Designing a nanobody against a Companilactobacillus transcriptional activator

The helical surface considered here poses a problem of mixed chemistry. Acidic and basic side chains lie among aromatic and aliphatic ones, so a binder must cover the nonpolar patches while finding partners for the charges it takes out of water. The target is a phage-associated transcriptional activator protein from Companilactobacillus, and the sequence may represent a single domain. Every structure and outcome below is computed, and none is measured in an experiment.

Target sequence: MGVASIELSKRKLGYLEELYSDYTDIDHLIAIRRDEIDHPWREKDTNTGGGRSSHVSRPQEEIVIKRENDIRLQWLLKLQKAGDKAVEQFTDEQQRMYELKYLSNDYYDWDIVGDIMGYSRATIYRKRYKFLELLGKQIGYC

Starting nanobody: QVQLVESGGGLVQVGGSLRLSCVVSGSTFDNQLVGWYRQAPGKRREMVADIRDESDIDYAGSVKGRFTISRDNAKKTSYLQMNNVKPEDTGVYYCRLINGLIYWGQGTQVTVSS

This is the structural model for those sequences.
Amino acid sequence: MGVASIELSKRKLGYLEELYSDYTDIDHLIAIRRDEIDHPWREKDTNTGGGRSSHVSRPQEEIVIKRENDIRLQWLLKLQKAGDKAVEQFTDEQQRMYELKYLSNDYYDWDIVGDIMGYSRATIYRKRYKFLELLGKQIGYC
Amino acid sequence: QVQLVESGGGLVQVGGSLRLSCVVSGSTFDNQLVGWYRQAPGKRREMVADIRDESDIDYAGSVKGRFTISRDNAKKTSYLQMNNVKPEDTGVYYCRLINGLIYWGQGTQVTVSS
Repeated sequence: MGVASIELSKRKLGYLEELYSDYTDIDHLIAIRRDEIDHPWREKDTNTGGGRSSHVSRPQEEIVIKRENDIRLQWLLKLQKAGDKAVEQFTDEQQRMYELKYLSNDYYDWDIVGDIMGYSRATIYRKRYKFLELLGKQIGYC
Repeated sequence: QVQLVESGGGLVQVGGSLRLSCVVSGSTFDNQLVGWYRQAPGKRREMVADIRDESDIDYAGSVKGRFTISRDNAKKTSYLQMNNVKPEDTGVYYCRLINGLIYWGQGTQVTVSS
């Protein structure tokens, strides 16, 4: 029939909430990491030896290679793409849940999000599961 | 408040060219996925092109090789260069931005006439 669903554990659900939180700041996190890669003067200052310099300087090619090889930056870029794909799949309801939970400065827990949206506790937690599942599918958790 | 303003639509003859622009305000525009969608009368809105950066560009098969998406981050602007247009390219073209939410422009009409 169809592909069997992989059920999300409580720990994975908690991590997906953290990933949605990171996604709200993803542009900033990417920019910071790129700047760290592009300006590595601190690492060079700790080198007390006379380091061998290249006879041919190609700083732009070196920066591109360092960015492509940076595990942290590559993860952030993957999270950004996964979050964008989750957002593309939001229903109007899920978009409102995202706005209340992650884009407001009020740090609402899910019970309060449910109260605002007119849902019982059981209902909002069932909807929370589906909301987190959208991101989970994009990163291979389910 | 995030706003997307399209311009550059109009009448164009088959085989001609047209350039659409989308100016974004009220949002960051360095790493955000920006793209163009179109809707012909009686059809669903469909993706035309998306761009994040020069290494991450996607086109619908029907426009590949004819349309080129680009962006100018300093001007917070995305461009869609439409070349060798066909009658099936007629429709309303919408700019789309993803920045935690999906944002749409008002649309600009493109009409391809023979």

The binder has 114 residues and engages its target through three loops, CDR1, CDR2 and CDR3. Residues are numbered sequentially along each chain, not by an antibody scheme. Each trial alters the running best and is compared with it. At the outset this is the starting nanobody, which has no reliably predicted position on the target.

Trial 1. Q32R replaces a neutral amide in the binder's CDR1 with a longer, positively charged side chain. Q32 has no established partner. The variant is predicted to bind about as well as the starting design. Its position on the target remains uncertain, so the added charge alone seems unable to anchor it. The running best is unchanged.

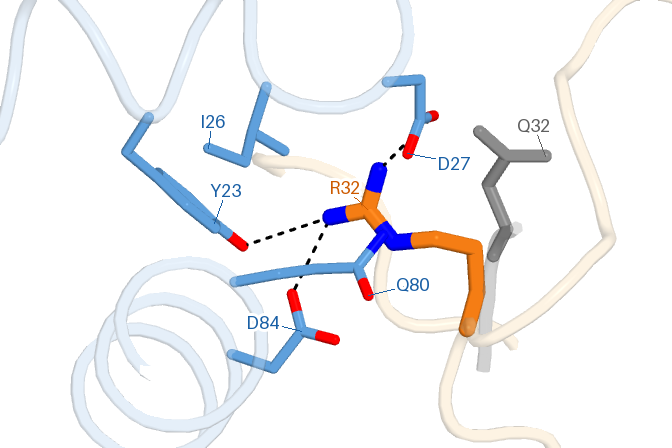
Q32R near target Y23, D27, Q80 and D84, with the old side chain in gray, the new one in orange and target residues in blue. Only one of the repeated predictions is pictured each time, with dashes for its possible hydrogen bonds; the text goes by what most predictions agree on, which may be fewer bonds.

Trial 2. G100I and L101F add hydrophobic bulk to CDR3, where neither original residue has a known contact. Together they lower the predicted affinity and are discarded. No dependable binding mode appears, and the loss cannot be assigned to either substitution.

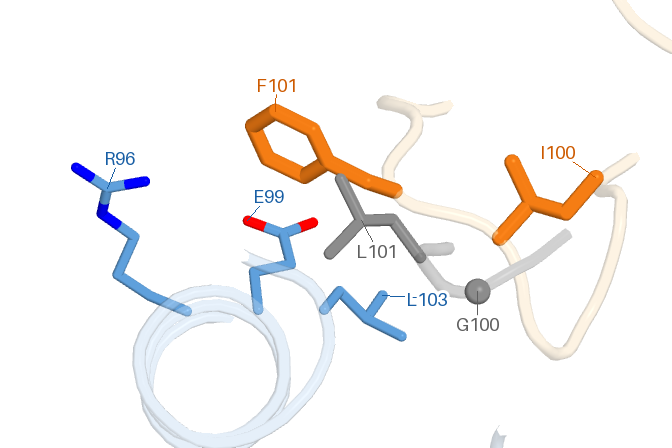
G100I and L101F near target R96, E99 and L103, with the old binder overlaid on the new pose.

Trial 3. R96P and I98L exchange a charged CDR3 residue for proline and move the branch point of a nearby aliphatic side chain. Neither old residue has a defined partner. Given both, the binder is predicted to bind worse, and the pair is dropped. Proline restricts the backbone and may disturb the loop, but the docking is too uncertain to show this.

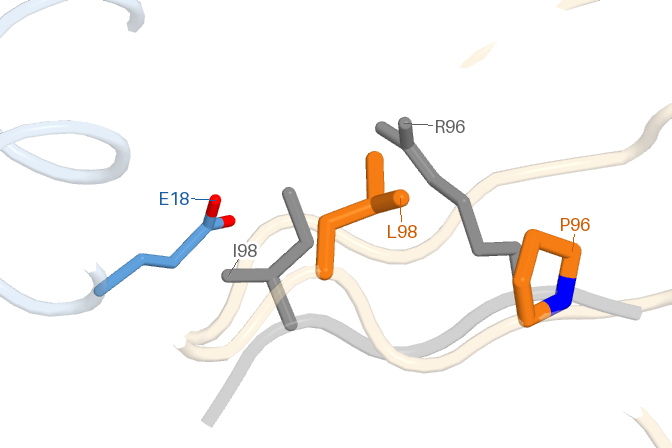
R96P and I98L near target E18, with the old binder overlaid on the new pose.

Trial 4. N31D turns a CDR1 amide, with no assigned contacts, into a carboxylate of nearly the same shape. The N31D variant is predicted to bind worse and is not kept. The negative charge or the lost hydrogen-bond donor could matter, though there is no trustworthy interface in which to check.

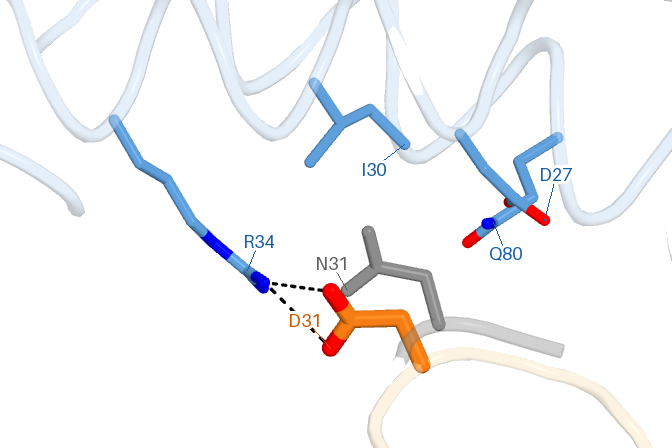
N31D with target D27, I30, R34 and Q80.

Trial 5. Q32Y puts an aromatic ring in place of the CDR1 glutamine, whose partners are undefined. Predicted affinity falls, and glutamine stays. The binder still finds no settled site, so contacts cannot explain why tyrosine fares worse than arginine did.

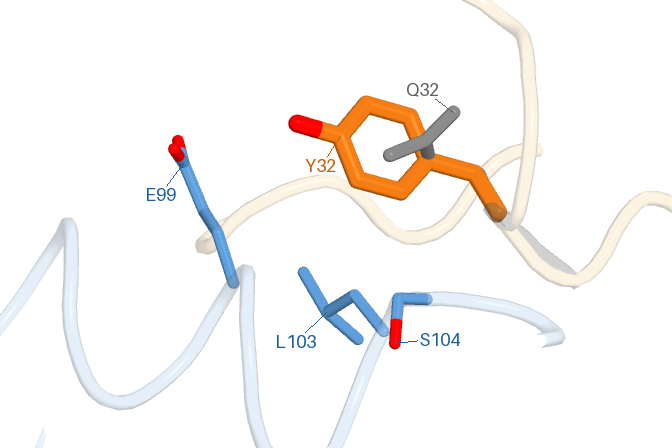
Q32Y near target E99, L103 and S104, with the old binder overlaid on the new pose.

Trial 6. I98L is now made alone, changing the shape but not the size of a CDR3 residue with no established contact. With it, the binder is expected to bind worse, and it is set aside. The complex remains unresolved, but the result shows that the loss in trial 3 need not be due to proline.

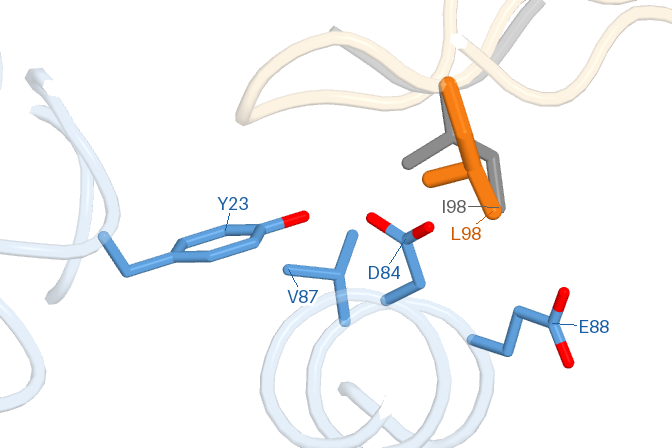
I98L with target Y23, D84, V87 and E88.

Trial 7. I98A trims the same isoleucine to a methyl group. The I98A variant is predicted to bind worse and is rejected. It has no reliable placement either. Lost hydrophobic surface cannot be the whole explanation at this position, since leucine preserves that surface and also loses ground.

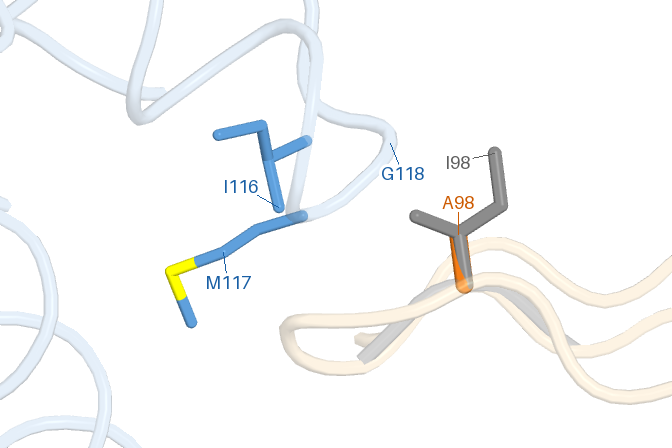
I98A near target I116, M117 and G118, with the old binder overlaid on the new pose.

Trial 8. N31A removes the amide from CDR1 position 31, still without a known partner, and adds no charge. The computed affinity drops, so asparagine is retained. No firm contacts account for this, although aspartate and alanine both falling short suggests some value in the amide itself.

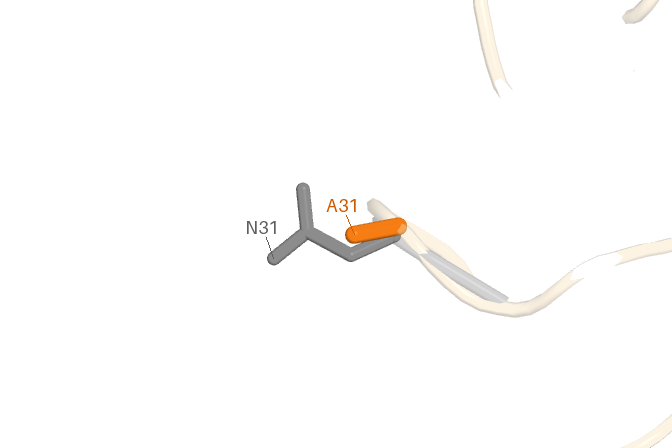
N31A with the old binder overlaid on the new pose and no target residue close enough to draw.

Trial 9. R52K keeps a positive charge in CDR2 but carries it on a smaller group. R52 has no defined contact. With lysine, the binder is expected to bind worse, and the running best stands. The docking stays ambiguous and offers no reason.

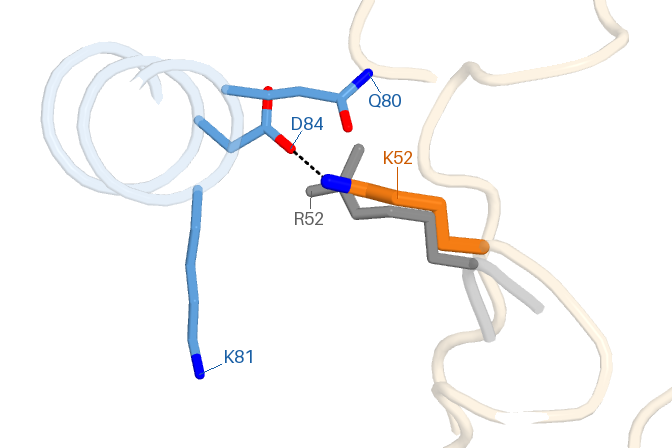
R52K with target Q80, K81 and D84.

Trial 10. I98Y replaces the CDR3 isoleucine, whose contacts are unknown, with a larger aromatic residue. The variant is predicted to bind worse and is not adopted. Again no clear interface forms. Smaller, equal-sized and larger replacements have all lost to isoleucine, which suggests that its particular shape suits the loop.

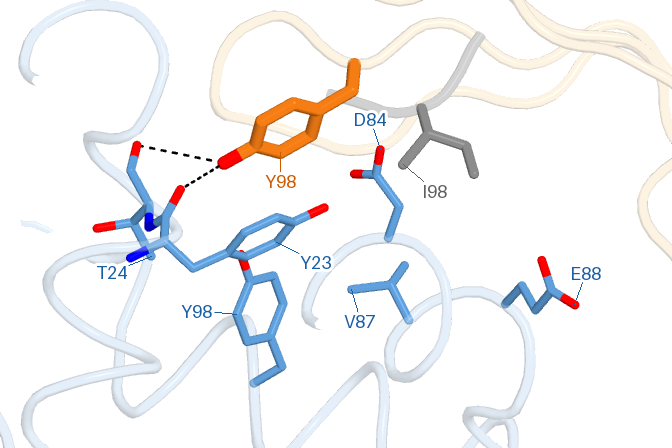
I98Y with target Y23, T24, D84, V87, E88 and Y98.

Trial 11. N31M and D56H put a flexible nonpolar chain in CDR1 and replace a CDR2 carboxylate with imidazole. Neither old residue has an assigned partner. The pair lowers the predicted affinity and is discarded. With the binder's position still unsettled, the two effects cannot be separated or explained.

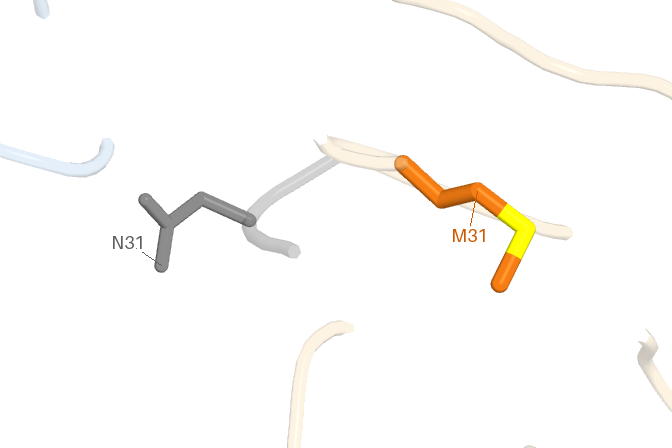
N31M with the old binder overlaid on the new pose and no target residue close enough to draw.

Trial 12. R52Y exchanges the CDR2 arginine, which has no defined contact, for a neutral aromatic residue. Given R52Y, the binder is predicted to bind far better, and this variant becomes the running best. A well-defined complex now appears, in which Y52 rests against target Q80 and K81 and forms a hydrogen bond with target D84. The ring probably suits the hydrocarbon stems of the glutamine and lysine. Arginine and lysine would both bring a positive charge close to target K81, which may explain why neither settles here.

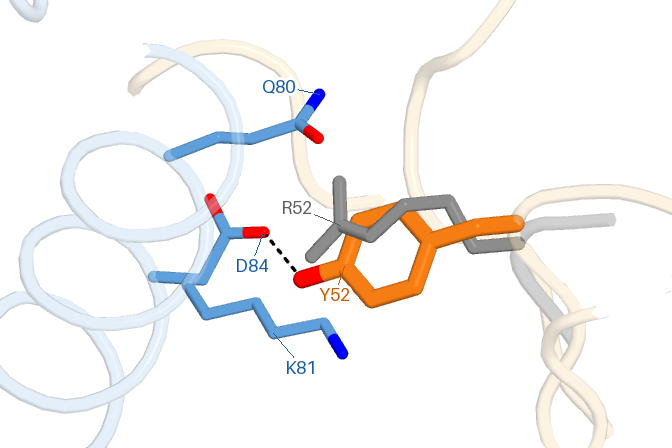
R52Y with target Q80, K81 and D84.

Trial 13. N31W places the largest aromatic side chain in CDR1. In the running best, N31 lies against target I30, and its backbone forms a hydrogen bond with target Q80. The N31W variant is predicted to bind far worse and is rejected. The defined binding mode disappears. The indole may be too large for this spot, but smaller replacements also fared poorly in the starting design, so the position seems to favor a compact, neutral amide.

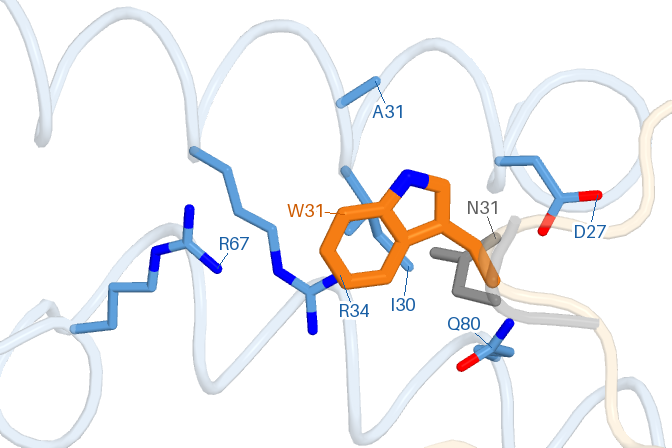
N31W near target D27, I30, R34 and Q80, with the variant overlaid on the earlier design's pose.

Trial 14. Q32R and G100R add an arginine to each of CDR1 and CDR3. Beforehand, Q32 forms a hydrogen bond with target D27, while G100 only grazes target Y23, V87 and Y98. The pair raises the predicted affinity, and both are carried forward with R52Y. R32 forms salt bridges with target D27 and D84 and leans on Q80. R100 lies along target Y23, T24, Y98 and L103, with one hydrogen bond from its own backbone to Y23 and another from its side chain to the backbone of T24.

The neighboring residues adjust. Binder T28 now meets target D27, and the backbone of L33 bonds to target D84. N31 trades its contacts with target I30 and Q80 for one with L77, and Y52 no longer rests on Q80. Charge pairing and the filling of space left by glycine are both plausible sources of the gain, and this trial cannot divide the credit.

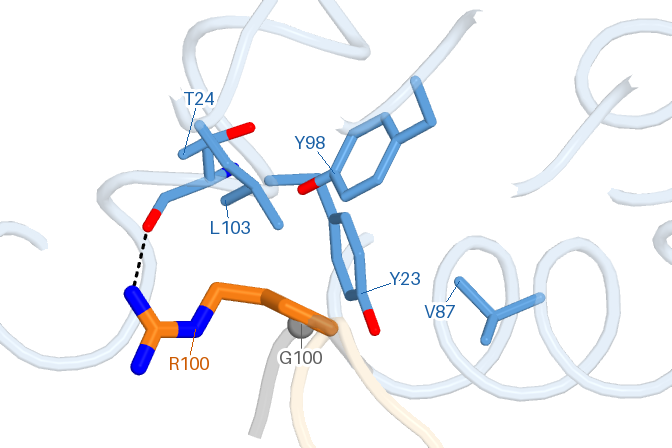
G100R with target Y23, T24, V87, Y98 and L103.

Trial 15. R100G restores glycine while keeping R32, removing the side chain that spans target Y23, T24, Y98 and L103. With this substitution, the binder is expected to bind far worse, so R100 stays. Only the backbone hydrogen bond to target Y23 survives at this position. Binder I102 picks up a contact with target V87, but N31 and Y52 both lose their hold on target L77. The R100 side chain thus appears central to the gain in trial 14, and R32 does not sustain that gain without it.

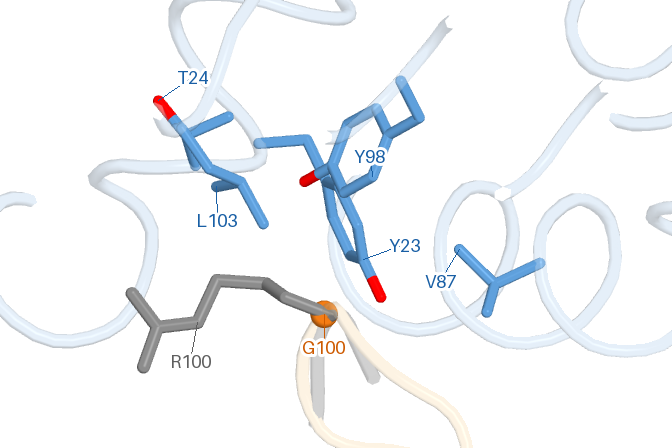
R100G with target Y23, T24, V87, Y98 and L103.

Trial 16. R100N substitutes a short, neutral amide for the arginine that covers the same patch and bonds to the backbone of target T24. The R100N variant is predicted to bind worse, though the loss is smaller than with glycine, and it is not kept. N100 retains the backbone bond to target Y23, touches T24 and forms a hydrogen bond with Y98. It loses the packing against Y23, Y98 and L103 and the bond to the T24 backbone, while binder N31 leaves target L77. The order of arginine, asparagine and glycine suggests that this position rewards reach combined with a polar tip.

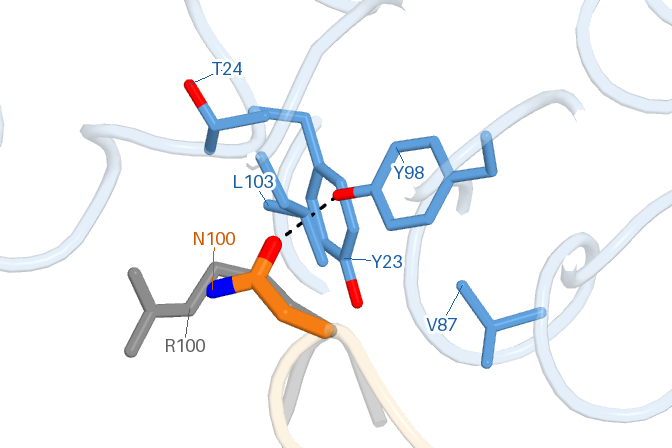
R100N with target Y23, T24, V87, Y98 and L103.

Trial 17. L33Y and D50H alter CDR1 and CDR2 together. L33 sits against target D84, K85 and E88 and bonds to D84 through its backbone, while D50 lies near the like charge of target E88. The pair leaves the predicted affinity about the same, and the running best is retained. Y33 rests on target K81 and K85 but lacks the contacts with D84 and E88, and H50 has no persistent partner. Binder D56 loses its salt bridge to target K85, and Y52 its hydrogen bond to the L77 backbone. Relief of charge repulsion may offset these losses, but neither substitution is tested alone.

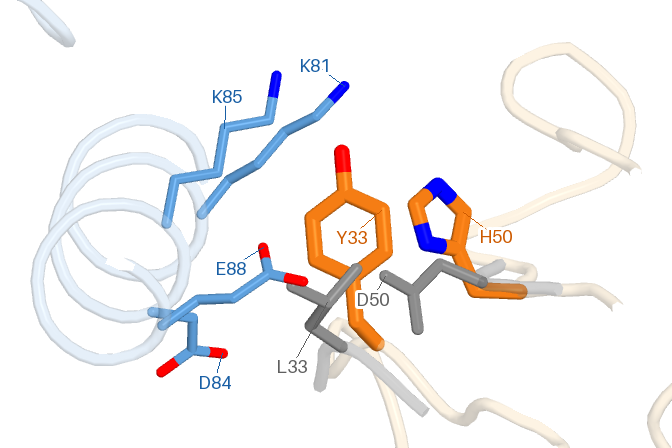
L33Y and D50H with target K81, D84, K85 and E88.

The best design overall is that of trial 14, carrying Q32R, R52Y and G100R. It has a confidently modelled interface and is predicted to bind far better than the starting nanobody.

Final sequence: QVQLVESGGGLVQVGGSLRLSCVVSGSTFDNRLVGWYRQAPGKRREMVADIYDESDIDYAGSVKGRFTISRDNAKKTSYLQMNNVKPEDTGVYYCRLINRLIYWGQGTQVTVSS

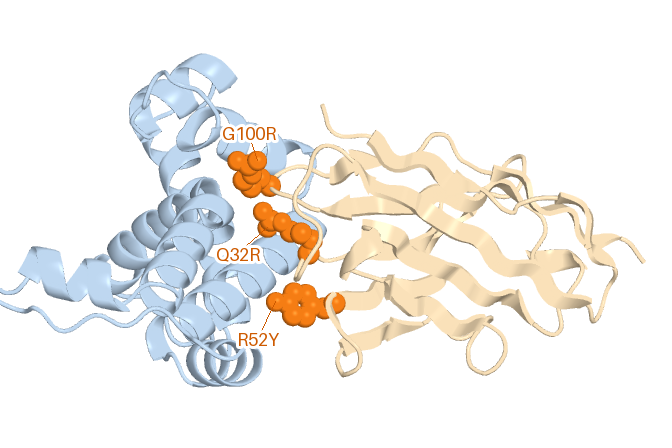
The final complex, with the target in pale blue, the binder in pale orange and the side chains that differ from the start as orange spheres.

Against this target, the predictions favor a binder anchored at two positions. At 52 they favor tyrosine, which lies on target K81 and bonds to the backbone of L77. At 100 they favor arginine, long enough to cover target Y23, Y98 and L103 and polar enough to bond to the backbone of T24.

Around these anchors, the modelled interface matches charge with opposite charge. Binder R32 pairs with target D27 and D84, although its separate benefit is unproven. Binder D56 pairs with target K81 and K85, and binder R96 with target E88. Aliphatic residues supply the packing, with L33 on target D84, K85 and E88, I98 on target D84, V87 and E88, and L101 on target E99 and L103.

The predictions discourage a positive charge at binder position 52, a short side chain at 100, and replacing N31, especially with tryptophan. They also favor keeping I98, although that evidence comes from designs with no settled position on the target.